# Antibody replacements against a DUF1492 domain-containing protein

The target is a DUF1492 domain-containing protein, or possibly one domain of it. Its binding site is mostly helical, mixing nonpolar and charged side chains.

Target sequence: MTKEELKEYTVLKDEVVQLEEQIVFWEERKTSIKSQIISDMPRAEGESKELIDILVRIEDTIKNLNKKTNKLIKKISEIEDTIESLGATERVLMRYRYIDNLKMFQIAQKMNYSERQANNIHSKALKKIA

Starting antibody Fv: VH: QVQLVQSGAEVKKPGSSVKVSCKASGYNFDRYTIHWVRQAPGQGLEWIGVIDPERDRRAYNQKFKGRATITADKSTSTAYMELSSLRSEDTAVYYCARGYFPGSLLLWGLDVWGQGTLVTVSS VL: QIQLTQSPSSLSASVGDRVTITCSASSSDEQGYWYQQKPGKAPKAWIYKADFKKSGVPSRFSGSGSGTDYTLTISSLQPEDFATYYCQQSSLNSSTFGGGTKVEIK

This is the structural model for those sequences.
């Protein structure tokens, strides 16, 4: 598995997070419109159409989320299978880097290594799985 | 390895409170949600709530809202669940579990479970 | 908010039987999660998102489902498969488990 393939997980995860945030946004908008309808005088048919449009957006976003989630699950399974052959220290470092998306200086701090030591472990792990 | 280790069993009287701890290791604690799930003797699983340490966001099963408080201490990688005004019906094994995907609150399963903490409420 | 109806609540079956467990949600969601639990043990993640098996899950287990309905199928029941199985569904701010299905030896 190449470094580029390992990095694909982070891109997919960022896309999943963005879709989740869209769902949160539209759910809050839906709740706000429903509250206005209950507490205010009934409004024109335009507000009912906006609610329908929001429901459609939520449904479409959930469908897209499901597609991206399927790819994400597949990618993390591939990463976990690939790193299983590494030593314990290398596995922990590779999970920090490619699953948790930590920078090398953060990984070094968490693992109580120098940055140079962490970079050496990282380079050796990449060579082993190439 | 990724692990969740919970505090030991507790015996409590009705009306008191209990606080169960869940210490995480082997992963970036801040990036994953921690869920709390309980199981009464001979019964099914019941979701209590969730905390997202990175976003400082919580959600609770409405059944427990007002009695359950879920917190996290990022510096010790430890989550806590406190349940107040205990009744005999609260006798259960309490589990913590990690959400499968980092940075996600929604739509995900629970991949790593703690060993469980038995809380017994009796007079 | 989500209501999950899991059926059956228990079943007795023989080794080699095909077993099907169903989970029906009160709202549309294309995601289902399955857990296996043996007595005295914590649940184990078993199947994610209807049909993705957790590492180490035997090939005889399969998940399927869409919308509100999910199924867990064991194509040929083995002695180690006698356990309680739970479905789960999550929404924005809540999560719900099905009532569980206890699979017992006949």
């Amino acid at each position: 598995m190449t470094k580029e393939e390992l990095k694909e997980y982070t891109v997919l995860k960022d896309e999943v997070v963005q879709l989740e945030e869209q769902i949160v946004f539209w759910e809050e908008r839906k709740t706000s419109i429903k509250s206005q309808i209950i507490s205010d005088m009934p409004r024109a048919e335009g507000e009912s159409k906006e609610l329908i449009d929001i429901l459609v957006r939520i449904e479409d976003t959930i469908k897209n989320l499901n597609k991206k989630t399927n790819k994400l699950i597949k990618k993390i399974s591939e990463i976990e299978d690939t790193i299983e052959s590494l030593g314990a220290t290398e596995r922990v470092l590779m999970r920090y880097r490619y699953i948790d998306n930590l920078k090398m200086f953060q990984i070094a701090q968490k693992m109580n290594y120098s940055e140079r030591q962490a970079n050496n472990i990282h380079s050796k792990a990449l060579k082993k799985i190439a | 390895q990724v692990q969740l280790v919970q505090s030991g069993a507790e015996v409590k009287k009705p009306g008191s409170s209990v606080k169960v701890s869940c210490k995480a290791s082997g992963y970036n604690f801040d990036r994953y949600t921690i869920h709390w799930v309980r199981q009464a003797p001979g019964q099914g699983l019941e979701w209590i709530g969730v905390i997202d340490p990175e976003r400082d966001r919580r959600a609770y099963n409405q059944k427990f809202k007002g009695r359950a408080t879920i917190t996290a201490d990022k510096s010790t990688s430890t989550a806590y669940m406190e349940l107040s005004s205990l009744r005999s019906e609260d006798t259960a094994v309490y589990y913590c579990a990690r959400g499968y995907f980092p940075g996600s609150l929604l739509l995900w399963g629970l991949d790593v479970w703690g060993q469980g903490t038995l809380v017994t409420v009796s007079s | 908010q989500i209501q999950l109806t899991q059926s059956p609540s228990s079943l007795s079956a023989s080794v080699g039987d095909r077993v099907t467990i169903t989970c029906s949600a009160s709202s549309s969601d294309e995601q289902g999660y399955w857990y296996q639990q043996k007595p005295g043990k914590a649940p184990k993640a078993w199947i994610y998102k209807a049909d993705f098996k957790k590492s180490g899950v035997p090939s005889r287990f399969s998940g399927s489902g869409s919308g509100t309905d999910y199924t867990l199928t064991i194509s040929s029941l083995q002695p180690e498969d006698f356990a309680t199985y739970y479905c789960q569904q999550s929404s924005l701010n809540s999560s719900t488990f099905g009532g569980g299905t206890k699979v017992e030896i006949k």

Heavy- and light-chain residues carry the prefixes H: and L:, while unprefixed residues belong to the target. Numbering is sequential along each chain. Every structure and binding effect here comes from computation rather than measurement. Each variant makes one replacement in the running best, initially the starting design.

## H:Asn28Phe

Problem: In CDR-H1, H:Asn28 rests against the target's Asp100. What does phenylalanine do here?

Solution: Computed binding goes up sharply, and this variant becomes the running best. H:Phe28 touches Asp100, Leu102 and Lys110, and its backbone hydrogen-bonds to Asp100. H:Arg31 also gains a hydrogen bond to the Asp100 backbone. The ring probably helps by covering Leu102 and the hydrocarbon stem of Lys110.

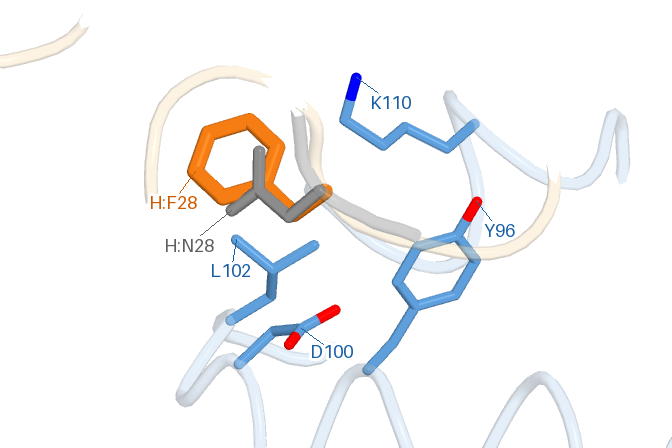
H:Asn28Phe, with the old side chain gray, the new one orange, and target residues Tyr96, Asp100, Leu102 and Lys110 blue. In every panel, a dashed line is a polar contact in that particular model; a bond that most other predictions lack is treated as absent in the text.

## H:Tyr32Arg

Problem: H:Tyr32 in CDR-H1 lies against Asp100 and hydrogen-bonds to it. How does arginine compare?

Solution: The replacement is predicted to destabilize the complex. Arginine forms a salt bridge with Asp100 and L:Lys49 reaches Asn70, but H:Leu105 loses its packing against Glu20 and Glu21. The charge pair apparently cannot make up for the ring's fit and the lost packing.

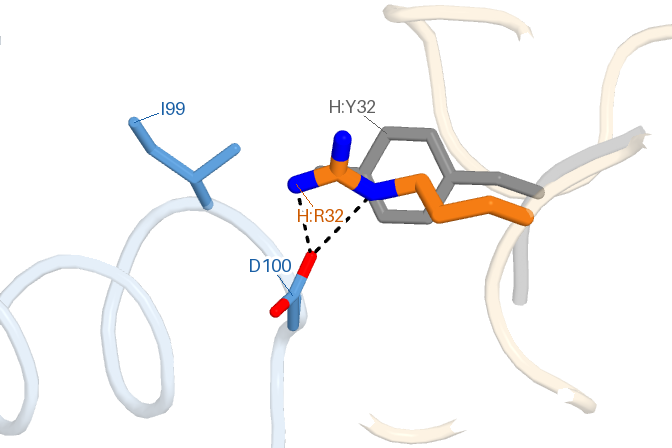
H:Tyr32Arg beside Ile99 and Asp100.

## H:Phe28Thr

Problem: H:Phe28 contacts Asp100, Leu102 and Lys110. What follows from putting threonine there?

Solution: Computed binding goes down, so phenylalanine stays. Threonine keeps the backbone hydrogen bond to Asp100 and adds another through its side chain, but no longer reaches Leu102 or Lys110. Nonpolar coverage seems worth more here than extra hydrogen bonding.

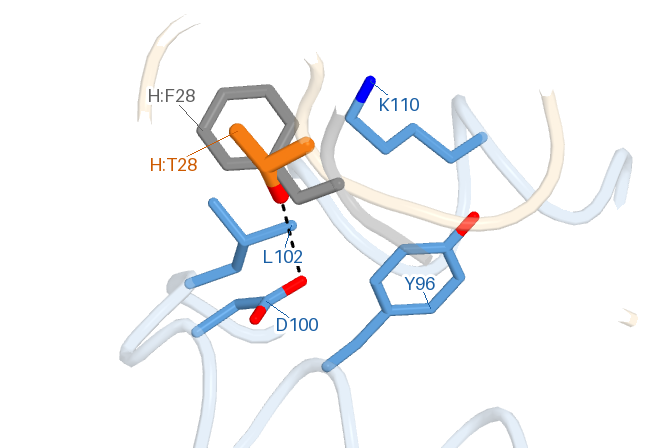
H:Phe28Thr with Tyr96, Asp100, Leu102 and Lys110.

## H:Ser104Val

Problem: In CDR-H3, H:Ser104 hydrogen-bonds to Glu20. What is the effect of valine?

Solution: Computed binding is essentially unchanged, and serine is kept. Valine only grazes Lys13, Val16, Val17 and Glu20. Meanwhile H:Trp108 meets Thr69, and L:Lys49 touches Asn70 and hydrogen-bonds to the Asn66 backbone. These gains may offset the missing hydroxyl.

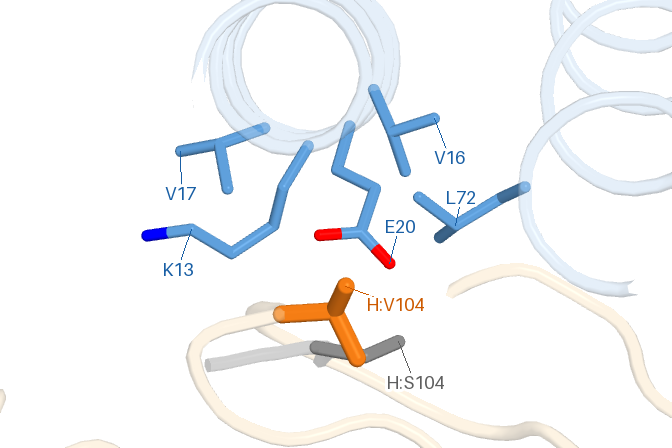
H:Ser104Val among Lys13, Val16, Val17 and Glu20.

## H:Arg31Asn

Problem: H:Arg31 in CDR-H1 hydrogen-bonds to the Asp100 backbone and sits near the like-charged Lys13. How does asparagine fare?

Solution: The two are about level by the score, so arginine remains. Asparagine preserves the hydrogen bond without the positive charge, and H:Trp108 gains contact with Thr69. Any repulsion from Lys13 therefore appears minor.

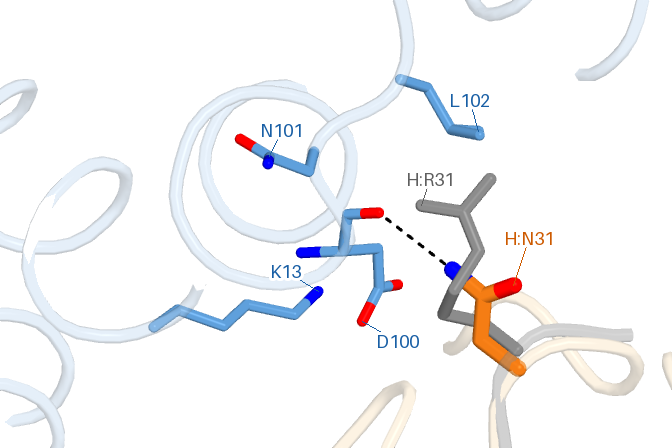
H:Arg31Asn near Lys13, Asp100, Asn101 and Leu102.

## L:Phe52His

Problem: L:Phe52 in CDR-L2 leans on Ile73 and Lys74. What happens with histidine?

Solution: The replacement is computed to be roughly neutral and is not carried forward. Histidine touches the same residues, suggesting that another compact, flat ring can do the same job.

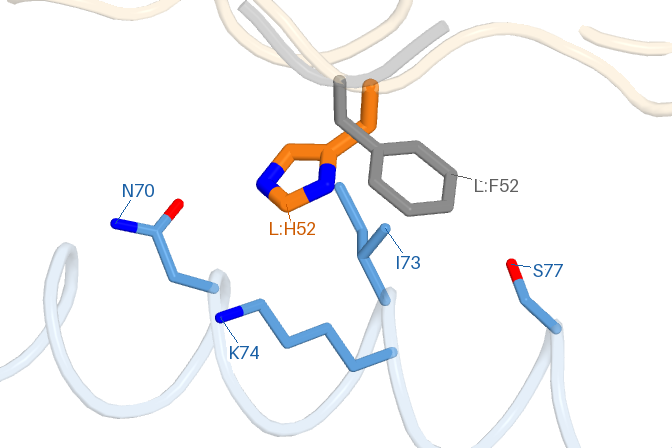
L:Phe52His with Asn70, Ile73, Lys74 and Ser77.

## H:Phe101Asn

Problem: H:Phe101 in CDR-H3 sits against Leu72 and Ile73. How does the complex respond to asparagine?

Solution: This replacement is computed to be unfavorable. Asparagine merely brushes Lys13, Val16 and Leu72. Although H:Trp108 picks up Thr69, Leu72 and Ile73, H:Leu105 loses its backbone hydrogen bond to Glu20 and its packing against Glu20 and Glu21. A small amide is probably a poor cover for this hydrophobic patch.

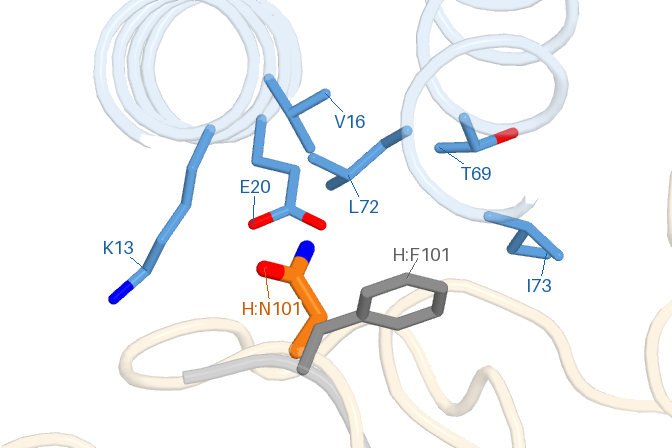
H:Phe101Asn among Lys13, Val16, Leu72 and Ile73.

## H:Tyr27Lys

Problem: H:Tyr27 in CDR-H1 makes only glancing contact with Tyr96 and Asp100. What does lysine change?

Solution: Computed binding goes down steeply. Lysine just skims Lys110, and H:Tyr32 loses both its hydrogen bond and its packing with Asp100. New contacts from H:Leu106 to Leu65 and from L:Lys49 to Asn70 do not compensate. H:Tyr27 may brace the loop so that its neighbors can engage the target.

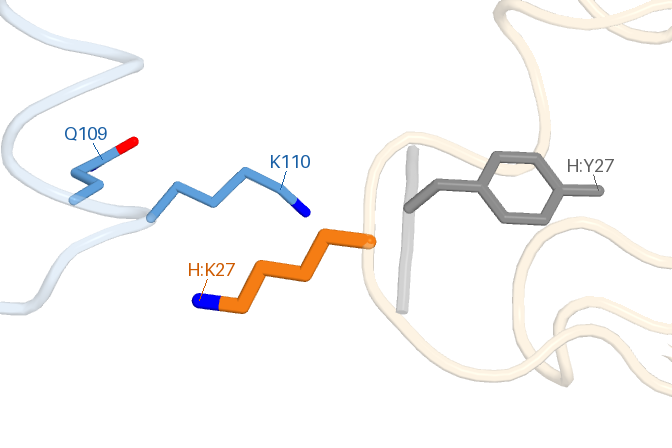
H:Tyr27Lys near Gln109 and Lys110, with the old binder superimposed on the new pose.

## H:Leu106Asn

Problem: H:Leu106 in CDR-H3 touches Glu20 and hydrogen-bonds to it through the backbone. What results from asparagine?

Solution: The variant is inferior by the score. Asparagine makes no lasting target contact, and H:Leu105 loses its hold on Glu20 and Glu21, though H:Trp108 gains Thr69. Leucine likely helps seat this whole stretch of loop against the helix.

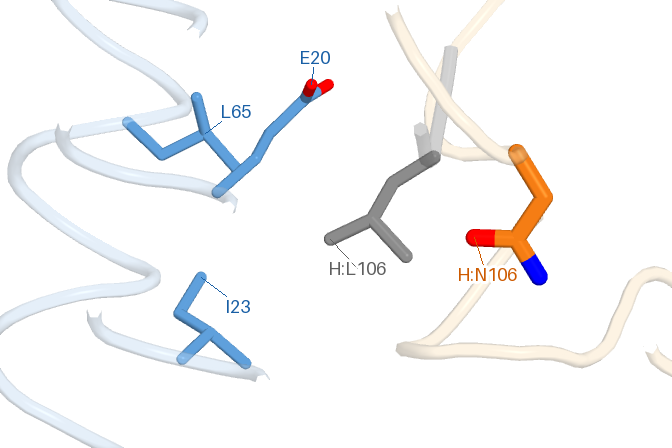
H:Leu106Asn with Glu20, Ile23 and Leu65.

## L:Phe52Arg

Problem: The ring of L:Phe52 contacts Ile73 and Lys74. How does arginine perform in its place?

Solution: It is predicted to destabilize the complex greatly. Arginine keeps contact with Ile73 but not Lys74. Elsewhere H:Arg55 meets Val17, and H:Leu105 leaves Glu21. Unlike histidine, arginine gives up the ring and brings a full positive charge near Lys74, and both changes plausibly contribute.

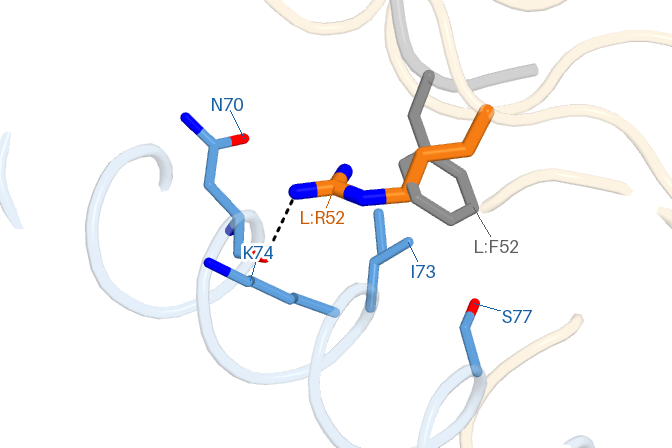
L:Phe52Arg beside Asn70, Ile73, Lys74 and Ser77.

## H:Gly103Asp

Problem: H:Gly103 in CDR-H3 has only faint contact with Val17 and Glu20. What does aspartate do?

Solution: Computed binding goes up, and the variant, which also carries H:Phe28, becomes the running best. H:Asp103 forms a salt bridge with Lys13. The gain probably comes from supplying a complementary charge where there was no side chain.

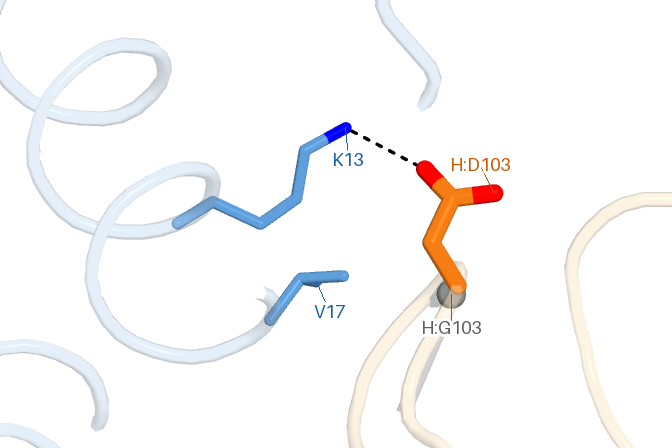
H:Gly103Asp with Lys13 and Val17.

## L:Phe52Tyr

Problem: In this running best, L:Phe52 lies against Ile73 and Ser77. How does tyrosine compare?

Solution: Tyrosine is computed to be unfavorable. It contacts Ile73 and Lys74, while H:Phe28 loses Lys110 and H:Phe101 loses Thr69. A ring alone is evidently not enough. The added hydroxyl may shift the fit, but the contacts offer no clear explanation.

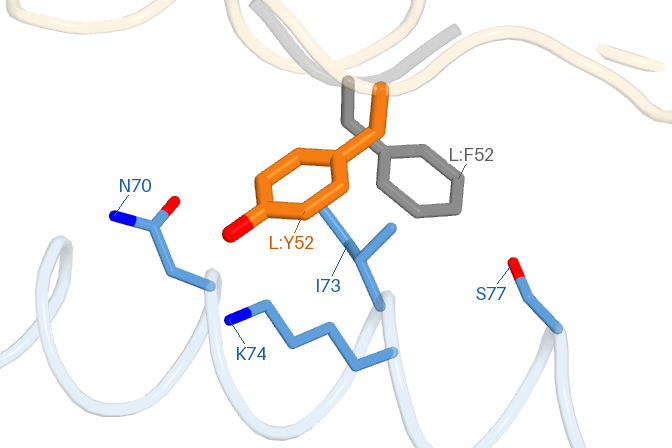
L:Phe52Tyr near Asn70, Ile73, Lys74 and Ser77.

## L:Lys49Arg

Problem: L:Lys49 in CDR-L2 hydrogen-bonds to Asn66 and Thr69 and rests against Thr69 and Ile73. What follows from arginine?

Solution: Predicted stability hardly moves, and lysine stays. Arginine hydrogen-bonds to Asn66 and Asn70 and lies along Asn66, Thr69 and Ile73, while L:Tyr48 gains contact with Ile73. Either long, basic side chain seems to suit this partly polar surface.

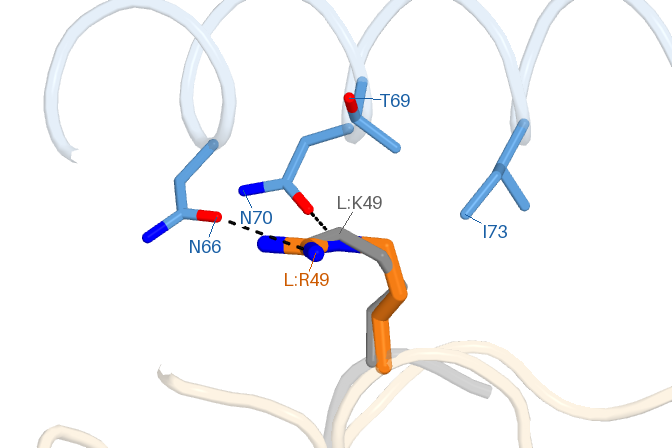
L:Lys49Arg with Asn66, Thr69, Asn70 and Ile73.

## H:Tyr100Leu

Problem: H:Tyr100 in CDR-H3 touches Ile73 and Ile76. What is the effect of leucine?

Solution: The variant is superior by the score and becomes the running best. Leucine retains only Ile73, while neighboring H:Phe101 trades Thr69 and Ile73 for Val16. The smaller side chain may let the loop settle more comfortably, though the contacts alone do not explain the gain.

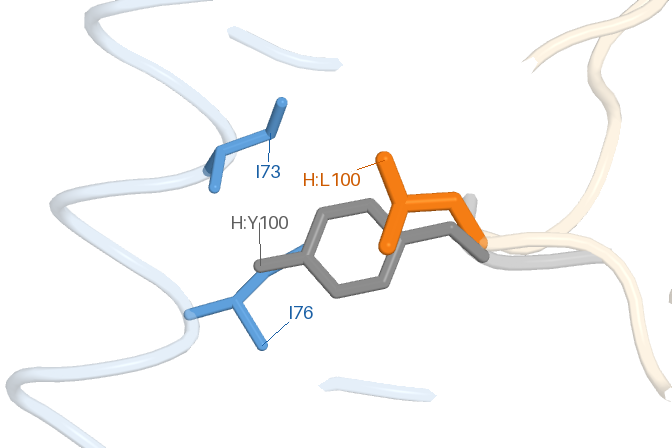
H:Tyr100Leu beside Ile73 and Ile76.

## H:Asn28Phe, H:Gly103Asp and H:Tyr100Leu together

The overall best design carries these three replacements. It is far superior to the start by the score, and its interface is predicted with confidence.

Final sequence: VH: QVQLVQSGAEVKKPGSSVKVSCKASGYFFDRYTIHWVRQAPGQGLEWIGVIDPERDRRAYNQKFKGRATITADKSTSTAYMELSSLRSEDTAVYYCARGLFPDSLLLWGLDVWGQGTLVTVSS VL: QIQLTQSPSSLSASVGDRVTITCSASSSDEQGYWYQQKPGKAPKAWIYKADFKKSGVPSRFSGSGSGTDYTLTISSLQPEDFATYYCQQSSLNSSTFGGGTKVEIK

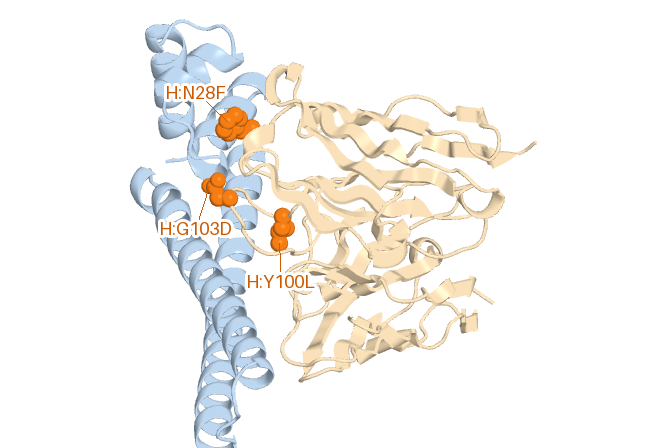
The whole final complex, with the target pale blue, the binder pale orange, and H:Phe28, H:Leu100 and H:Asp103 as orange spheres.

## What this target wants from a binder

Around Asp100, Leu102 and Lys110, the predictions favor an aromatic CDR-H1. H:Phe28 provides broad coverage, H:Tyr32 combines packing with a hydrogen bond, and H:Tyr27 probably supports the loop.

In CDR-H3, they favor hydrophobic side chains alongside a well-placed negative charge: H:Leu100 on Ile73, H:Phe101 on Val16 and Leu72, and H:Asp103 paired with Lys13. H:Ser104, H:Leu105, H:Leu106 and H:Trp108 gather around Glu20, although valine can stand in for the serine.

On the helix bearing Asn66 and Ile73, they favor a compact ring, phenylalanine or histidine, at L:52, and accept lysine or arginine at L:49.

The predictions argue most strongly against lysine at H:27 and arginine at L:52. They also disfavor arginine at H:32, tyrosine at L:52, and the small polar residues tried at H:28, H:101 and H:106. An added hydrogen bond or salt bridge does not reliably raise computed binding when packing is lost in exchange.